Biochemist: What is the target, and where does the binder sit?

Structural biologist: It is a thioredoxin domain-containing protein from Campylobacterales, possibly just one domain of it. The site spans helices and neighbouring loops, with acidic and hydrophobic side chains.

Biochemist: Here is the target sequence: MEIVKIVCSECNTLNSSKGKSKEETVTCKQCHSELDNPFVVEADDENCMLHIKENSIAVLVDFYSTTCGPCMAMYEDYEDAALGFGSTVRFLKINADKHQKAAKEYGVGALPTIIAFKEGEEVGRISRQLSQVELTLWAQDLETL

And here is the starting minibinder, 82 residues long: MSSAAREREAAQQILKIMRRNGISKRQMRRFYRLYRRYQRGQYEPGDIEEFMREVFAPQGVRPEKVRRIVRKIRRILARAAA

Predicted structure:
């Protein structure tokens, strides 16, 4: 049985399937939220890095600023795209003005920048506003990794 | 389209309806928990419909609009089950 690690999107507790049945890995061991819930995580520097490094599933990170017009125009599309991928792609967003360490670590200059990760490794990035369709197609591609 | 894919699409559609109608993320999370238990056989489609009536009632939404939304959700659930 493959070991699957999922960082809980509600409380950021790391959950692992190691030594557990399928039923034991459906909800977070700490807060009992569904581990596959499809909601965008508003991250800070610490939990952004945790999600990137520890999740077995792919992770998308939207680096944004509240003064960035295209960032704010993408907000609903990003939220809507996430609703289809709760078990397979973790969607994060992080305010690059408030939380600058992750943006610096990954060399983020232009906003918005969306970076895709798999098992801690960057696998793609796009530095422009994306539509819900574009985000959905990208997340579908990430499911195949 | 696989059964899992149909169920994922159904959940996404229902969550979008809720968000478009101003339902809070908290209530959307409560729906998702209910929906997962429904998928595991712990609830019937009528339980989801009842939940939706309860969630929309405090929003001041007209009863006829609530009925329309519940009918749409019922159709989404039926399609996913087929």
């Amino acid at each position: 049985m493959e070991i699957v690690k999922i960082v809980c999107s509600e409380c950021n507790t790391l959950n692992s399937s190691k030594g557990k049945s399928k039923e034991e890995t459906v909800t977070c061991k700490q807060c009992h939220s569904e581990l596959d819930n499809p909601f965008v995580v508003e991250a800070d520097d610490e939990n952004c890095m945790l999600h990137i490094k520890e999740n077995s599933i792919a992770v998308l990170v939207d680096f944004y600023s509240t003064t960035c017009g295209p960032c704010m125009a993408m907000y609903e599309d990003y939220e809507d795209a996430a609703l289809g991928f709760g078990s397979t792609v973790r969607f994060l967003k992080i305010n690059a003005d408030k939380h600058q360490k992750a943006a610096k670590e990954y060399g983020v200059g232009a906003l918005p920048t969306i970076i895709a990760f798999k098992e801690g490794e960057e696998v793609g990035r796009i530095s422009r506003q994306l539509s819900q369709v574009e985000l959905t197609l990208w997340a579908q591609d990430l499911e195949t990794l | 389209m696989s059964s899992a894919a149909r169920e994922r699409e159904a959940a996404q559609q229902i969550l979008k309806i809720m968000r478009r109608n101003g339902i809070s993320k908290r209530q959307m999370r409560r729906f998702y928990r209910l929906y997962r238990r429904y998928q595991r056989g712990q609830y019937e489609p009528g339980d989801i419909e009842e939940f939706m009536r309860e969630v929309f009632a405090p929003q001041g939404v007209r009863p006829e609009k609530v009925r329309r939304i519940v009918r749409k959700i019922r159709r989404i659930l039926a399609r996913a089950a087929a």

Structural biologist: All the structures and outcomes we discuss are computed, and only experiments could confirm them.

Biochemist: Start with Arg36→Phe, in the binder's second helix.

Structural biologist: Arg36 lies against target Glu34 and forms a salt bridge with target Asp36. The design scores below the start. Phenylalanine still touches Asp36 but cannot pair with its charge, and binder Arg40 loses its bridge to Glu34, which together probably explain the drop.

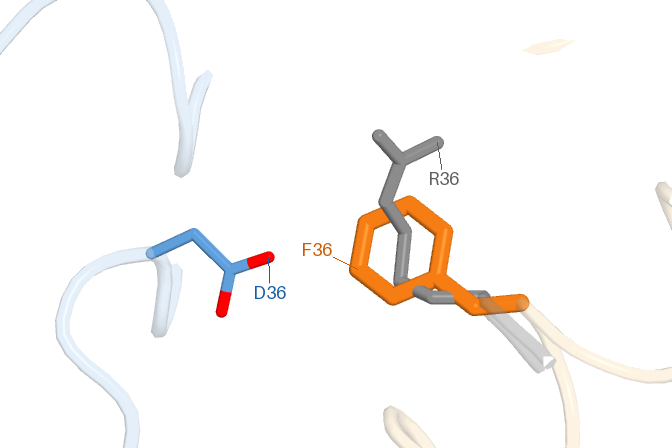
Arg36→Phe beside target Asp36, with the old binder laid onto the new pose, the old side chain gray, the new one orange and target residues blue. Each close-up shows one of several predicted models, with close polar atoms joined by dashes; the text goes by what most predictions agree on, which may be fewer bonds.

Biochemist: What about Arg19→Asp, in the first helix?

Structural biologist: Arg19 bridges to target Asp80 and hydrogen-bonds to the backbone of target Glu76. This design is far inferior to the start by the score, and cannot be placed reliably. A carboxylate facing those acids is probably repelled.

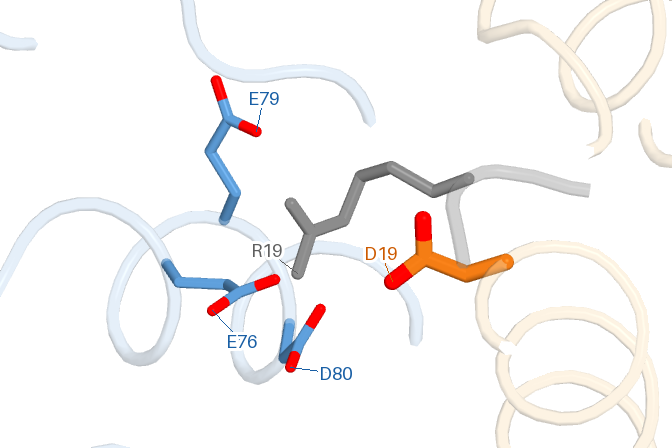
Arg19→Asp with target Glu76, Glu79 and Asp80.

Biochemist: And Arg8→Met/Arg19→Ile/Arg33→Lys?

Structural biologist: Arg8 touches target Gly84 and pairs with target Glu143, Arg19 holds the same acidic patch, and Arg33 grazes target Ser33 and Glu34. The combination scores far below the start, with no dependable binding arrangement. Removing salt-bridging arginines is a plausible cause, though no single substitution can be blamed.

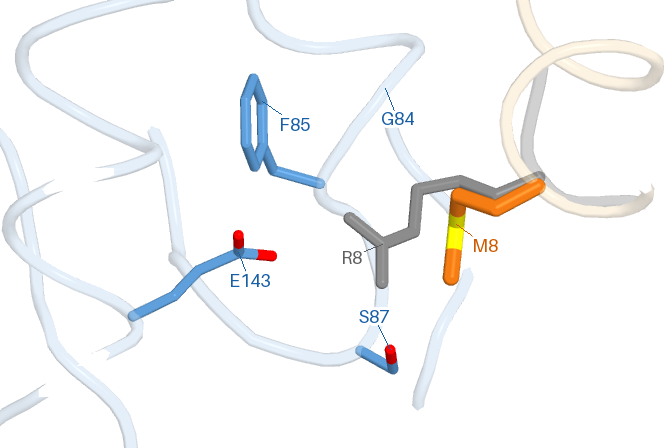
Arg8→Met, laid onto the earlier pose, with target Gly84, Phe85, Ser87 and Glu143.

Biochemist: How does Lys16→Ile fare?

Structural biologist: Lys16, in the first helix, rests against target Asp80 without a salt bridge. The design scores above the start and becomes the running best. Isoleucine keeps that contact, while binder Gln12 gains hydrogen bonds to target Thr136 and the Ala81 backbone, and binder Lys25 loses its bridge to target Glu79. The less flexible side chain may help seat the helix.

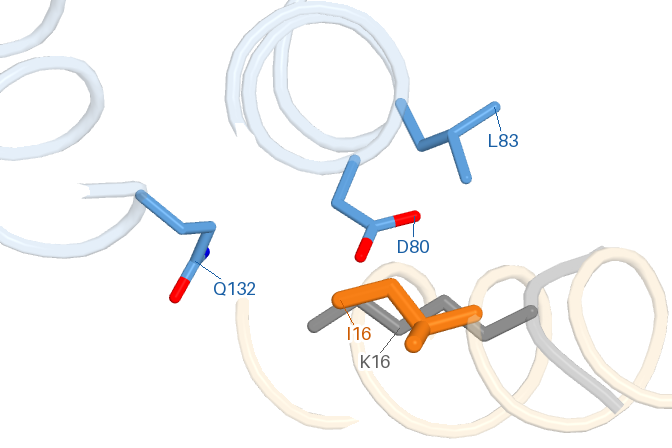
Lys16→Ile with target Asp80, Leu83 and Gln132.

Biochemist: With Ile16 carried forward, what does Gln12→His do?

Structural biologist: On the target, Gln12 hydrogen-bonds to Thr136 and the backbones of Asp80 and Ala81, and touches Leu83 and Gly84. By the score, the design is inferior to the running best. Histidine retains the packing but makes none of those hydrogen bonds here, which is the likely cost.

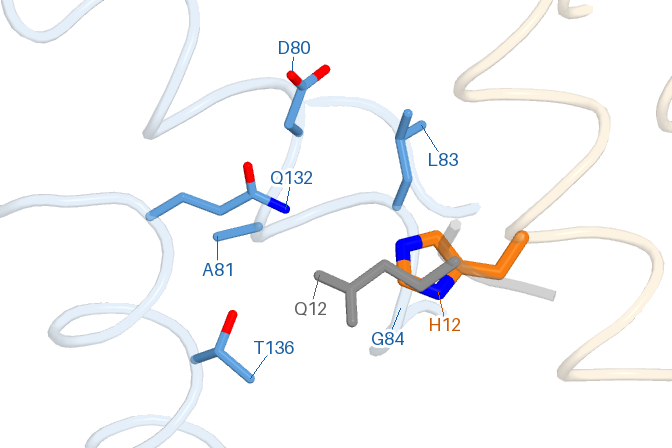
Gln12→His with target Asp80, Ala81, Leu83, Gly84 and Thr136.

Biochemist: What about Gln12→Arg/Arg36→Asp/Arg40→Asp?

Structural biologist: Gln12 has the same network, Arg36 pairs with target Asp36, and Arg40 only brushes target Glu23. This scores below the running best. Arg12 trades the old hydrogen bonds for one to target Gln132, and neither new aspartate holds a steady contact. The altered network or the added negative charge could be responsible.

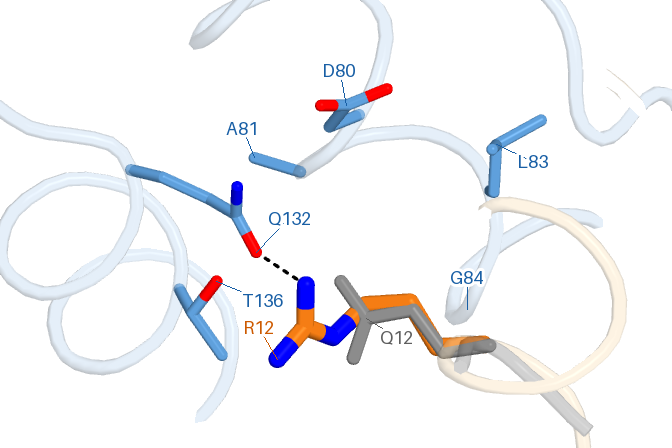
Gln12→Arg with target Ala81, Leu83, Gly84, Gln132 and Thr136.

Biochemist: And Arg29→Asp, in the second helix?

Structural biologist: Arg29 bridges to target Glu10 and leans on target Phe39. The design scores far below the running best. Aspartate merely skims target Asn37 and Phe39, suggesting that both the positive charge and the reach of arginine matter.

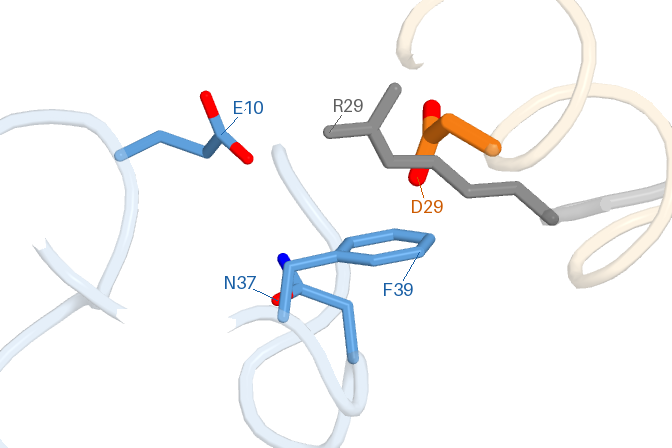
Arg29→Asp with target Glu10, Asn37 and Phe39.

Biochemist: What happens with Arg8→Tyr/Arg29→Val/Arg36→Tyr?

Structural biologist: These arginines pair with target Glu143, Glu10 and Asp36, respectively. The result is far inferior to the running best by the score, and its placement is too uncertain to read contacts from. Stripping charge pairs from both helices probably leaves too little to orient the binder.

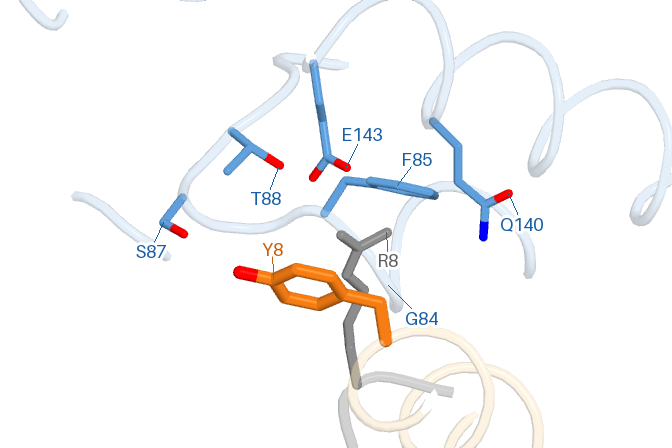
Arg8→Tyr, laid onto the earlier pose, with target Gly84, Phe85 and Glu143.

Biochemist: How about Arg79→Ala?

Structural biologist: Arg79 sits in the fourth helix, with no lasting target contact. The design scores about level with the running best and is not kept. Alanine is equally uninvolved, which probably explains the tie, although binder Arg20 picks up a bridge to target Asp77.

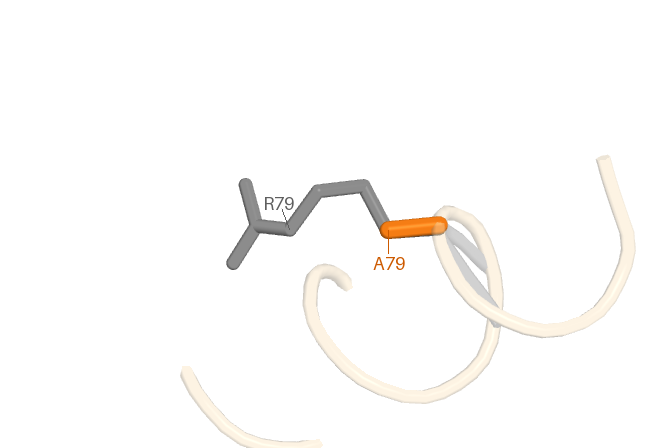
Arg79→Ala, with no target residue near enough to draw.

Biochemist: And Arg30→Ala?

Structural biologist: Arg30, in the second helix, also has no steady partner on the target. This design scores below the running best. Alanine has no partner either, so local contacts do not explain it. Binder Gln12 loses its bonds to target Ala81 and Thr136, hinting at an indirect effect.

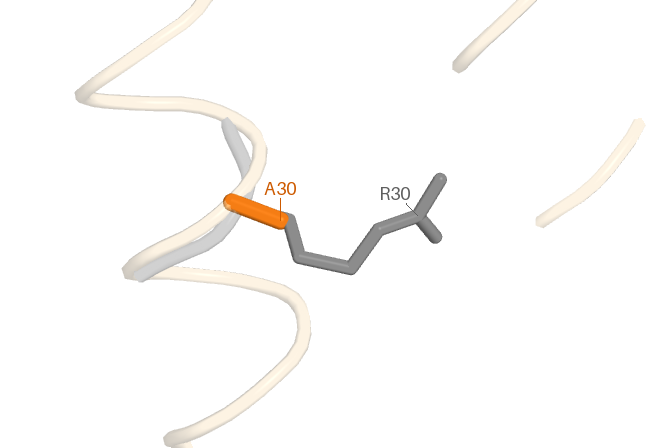
Arg30→Ala, with the old binder laid onto the new pose and no target residue close enough to show.

Biochemist: What does Arg8→Trp do?

Structural biologist: Arg8 lies against target Gly84 and Phe85 and bridges to Glu143. The design is inferior to the running best by the score. Tryptophan spreads over target Pro38, Gly84, Phe85 and Gly86, but the bridge disappears and the binder shifts. The broader packing apparently does not compensate.

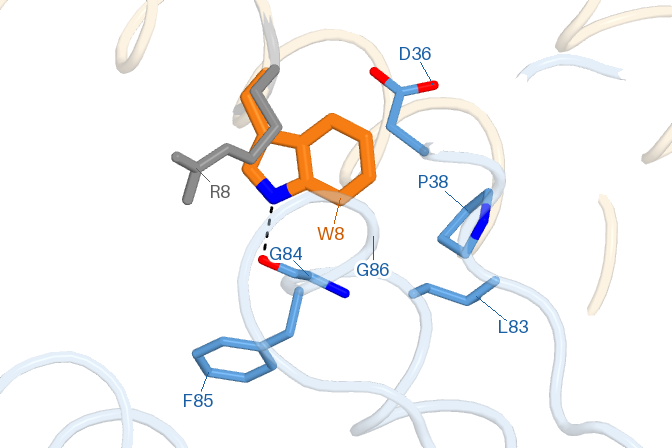
Arg8→Trp, with the old binder laid onto the new pose, near target Pro38, Gly84, Phe85 and Gly86.

Biochemist: And Arg8→Leu/Arg19→Lys/Arg33→Glu?

Structural biologist: In the running best, Arg8 pairs with target Glu143, Arg19 with target Glu76 and Asp80, and Arg33 with target Glu34. This design scores far below it. The binder moves, and Lys19 bridges to target Glu76, Glu79 and Asp80, but Leu8 hardly reaches the target and Glu33 makes no stable contact. The losses at 8 and 33 look the likelier causes, though neither is isolated.

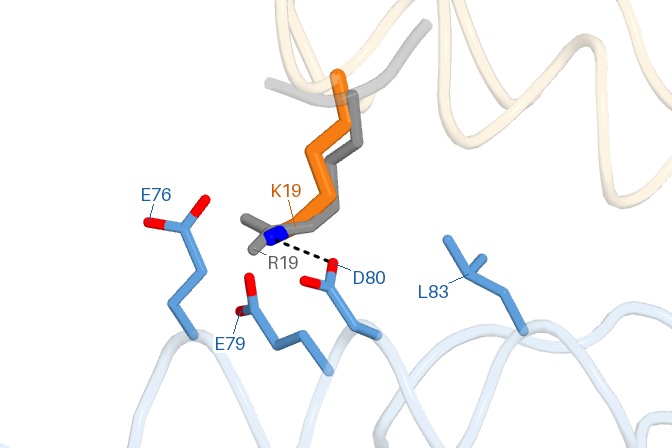
Arg19→Lys with target Glu76, Glu79, Asp80 and Leu83.

Biochemist: What about Arg29→Val/Tyr32→Gln/Arg33→Glu?

Structural biologist: Arg29 and Arg33 bridge to target Glu10 and Glu34, while Tyr32 lightly touches the target around Pro38 and Ser87. By the score, the design is far inferior to the running best. Val29 still meets target Phe39 and Gln32 rests on Pro38, but both bridges are gone and Glu33 sits close to target Glu34. Charge mismatch probably contributes.

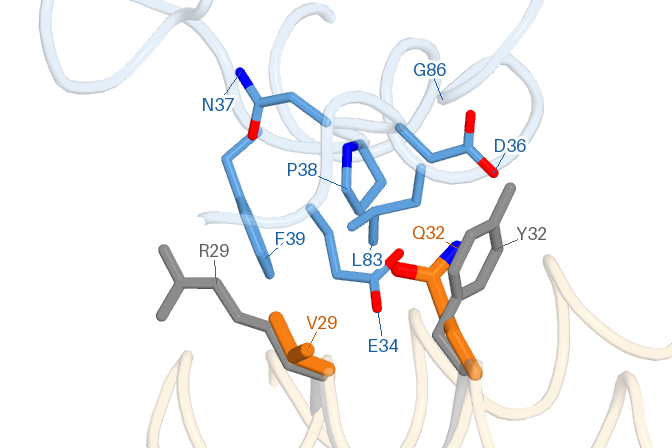
Arg29→Val/Tyr32→Gln with target Glu34, Asp36, Pro38 and Phe39.

Biochemist: How does Leu15→Phe fare?

Structural biologist: Leu15, in the first helix, nestles against target Leu83. The design scores far below the running best. The ring additionally reaches target Pro38 and Phe39, but binder Lys25 comes off Phe39, binder Met28 off Leu83, and binder Gln12 off target Thr136. Its bulk may crowd out its neighbours.

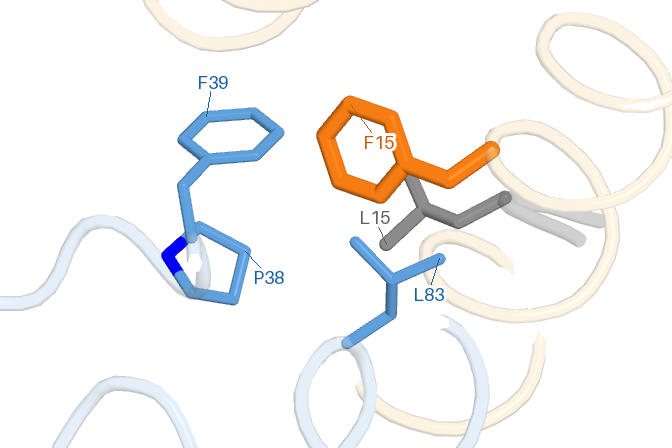
Leu15→Phe with target Pro38, Phe39 and Leu83.

Biochemist: And Arg29→Glu?

Structural biologist: Arg29, as before, engages target Glu10 and Phe39. This scores below the running best. Glutamate puts a negative charge near Glu10 but keeps the packing against Phe39, which may be why it costs less than the shorter aspartate.

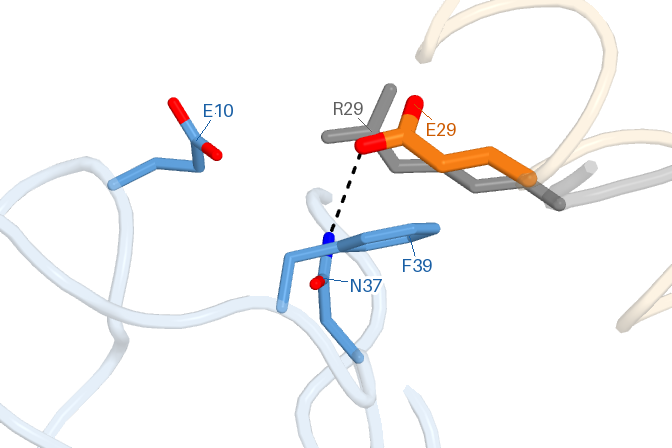
Arg29→Glu with target Glu10, Asn37 and Phe39.

Biochemist: What happens with Gln12→His/Met28→Ile/Arg36→Lys?

Structural biologist: Gln12 bonds to target Asp80, Ala81 and Thr136, Met28 in the second helix touches target Phe39 and Leu83, and Arg36 pairs with target Asp36. The design is superior by the score and becomes the running best. His12 hydrogen-bonds to the target backbone at Asp80, Ala81 and Gly84 and fits against Leu83 and Thr136. Ile28 keeps the Phe39 contact, and Lys36 keeps the bridge. Since Gln12→His alone lowers the score, its companions may help it settle, but the gain belongs to the set.

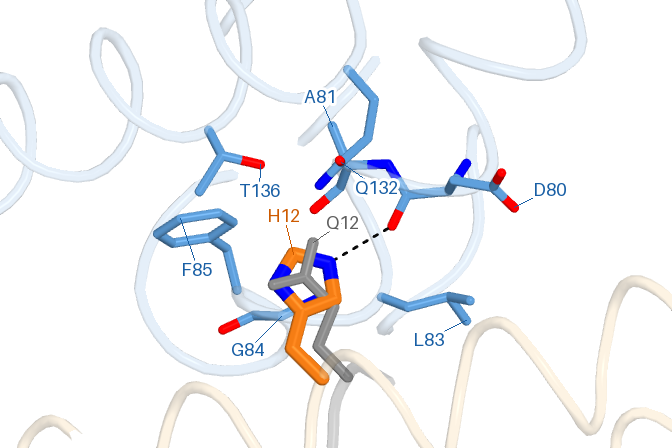
Gln12→His with target Asp80, Ala81, Leu83, Gly84, Phe85 and Thr136.

Biochemist: On that background, what does Tyr32→Lys do?

Structural biologist: Here Tyr32 hydrogen-bonds to target Ser87. The design scores above the running best and replaces it. Lysine gives up that bond and lies against target Pro38. Extra positive charge may suit the acidic loop nearby, but no new salt bridge appears, so the contacts do not fully explain the gain.

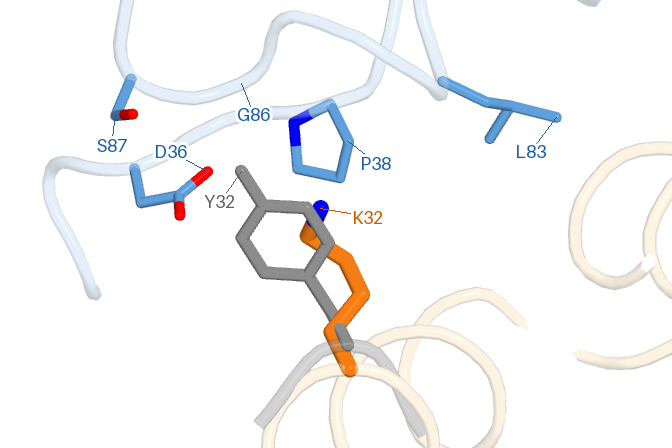
Tyr32→Lys with target Asp36, Pro38, Leu83, Gly86 and Ser87.

Biochemist: Which design is best overall?

Structural biologist: That one, carrying Gln12→His/Lys16→Ile/Met28→Ile/Tyr32→Lys/Arg36→Lys. It scores far above the start, and its interface is predicted with confidence.

Its sequence is: MSSAAREREAAHQILIIMRRNGISKRQIRRFKRLYKRYQRGQYEPGDIEEFMREVFAPQGVRPEKVRRIVRKIRRILARAAA

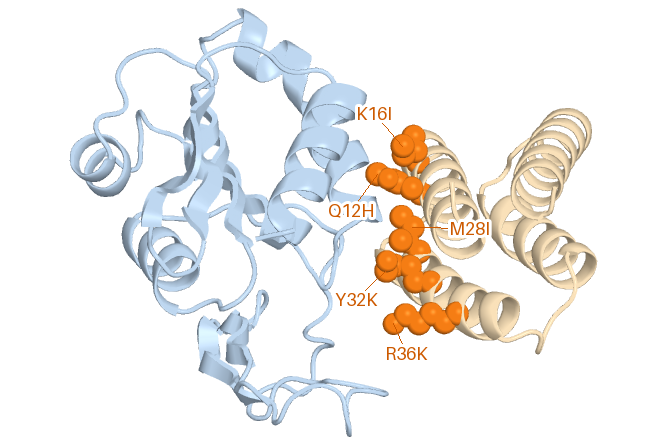
The whole final complex, with the target pale blue, the binder pale orange and side chains that differ from the start as orange spheres.

Biochemist: So what does this target want from a binder?

Structural biologist: The predictions favor two helices with positive charges surrounding modestly sized hydrophobic side chains. On the first, Arg8 pairs with target Glu143, while Arg19 and Arg20 cover target Glu76, Asp77 and Asp80. Position 12 does best hydrogen-bonding to the target backbone, as histidine does in the company of Ile28 and Lys36. Leu15 fits against target Leu83, and isoleucine is preferred to lysine at 16.

On the second helix, Lys25, Ile28 and Arg29 gather around target Phe39, Arg29 and Arg33 end up paired with target Glu34, and Lys32 rests on target Pro38. A positive residue is also favored at 36, although its bridge is not among the final contacts.

The predictions argue against acids at 19 or 29, aromatic rings at 8, 15 or 36, and removing several salt bridges at once. Even Arg30, with no steady target contact, is favored over alanine.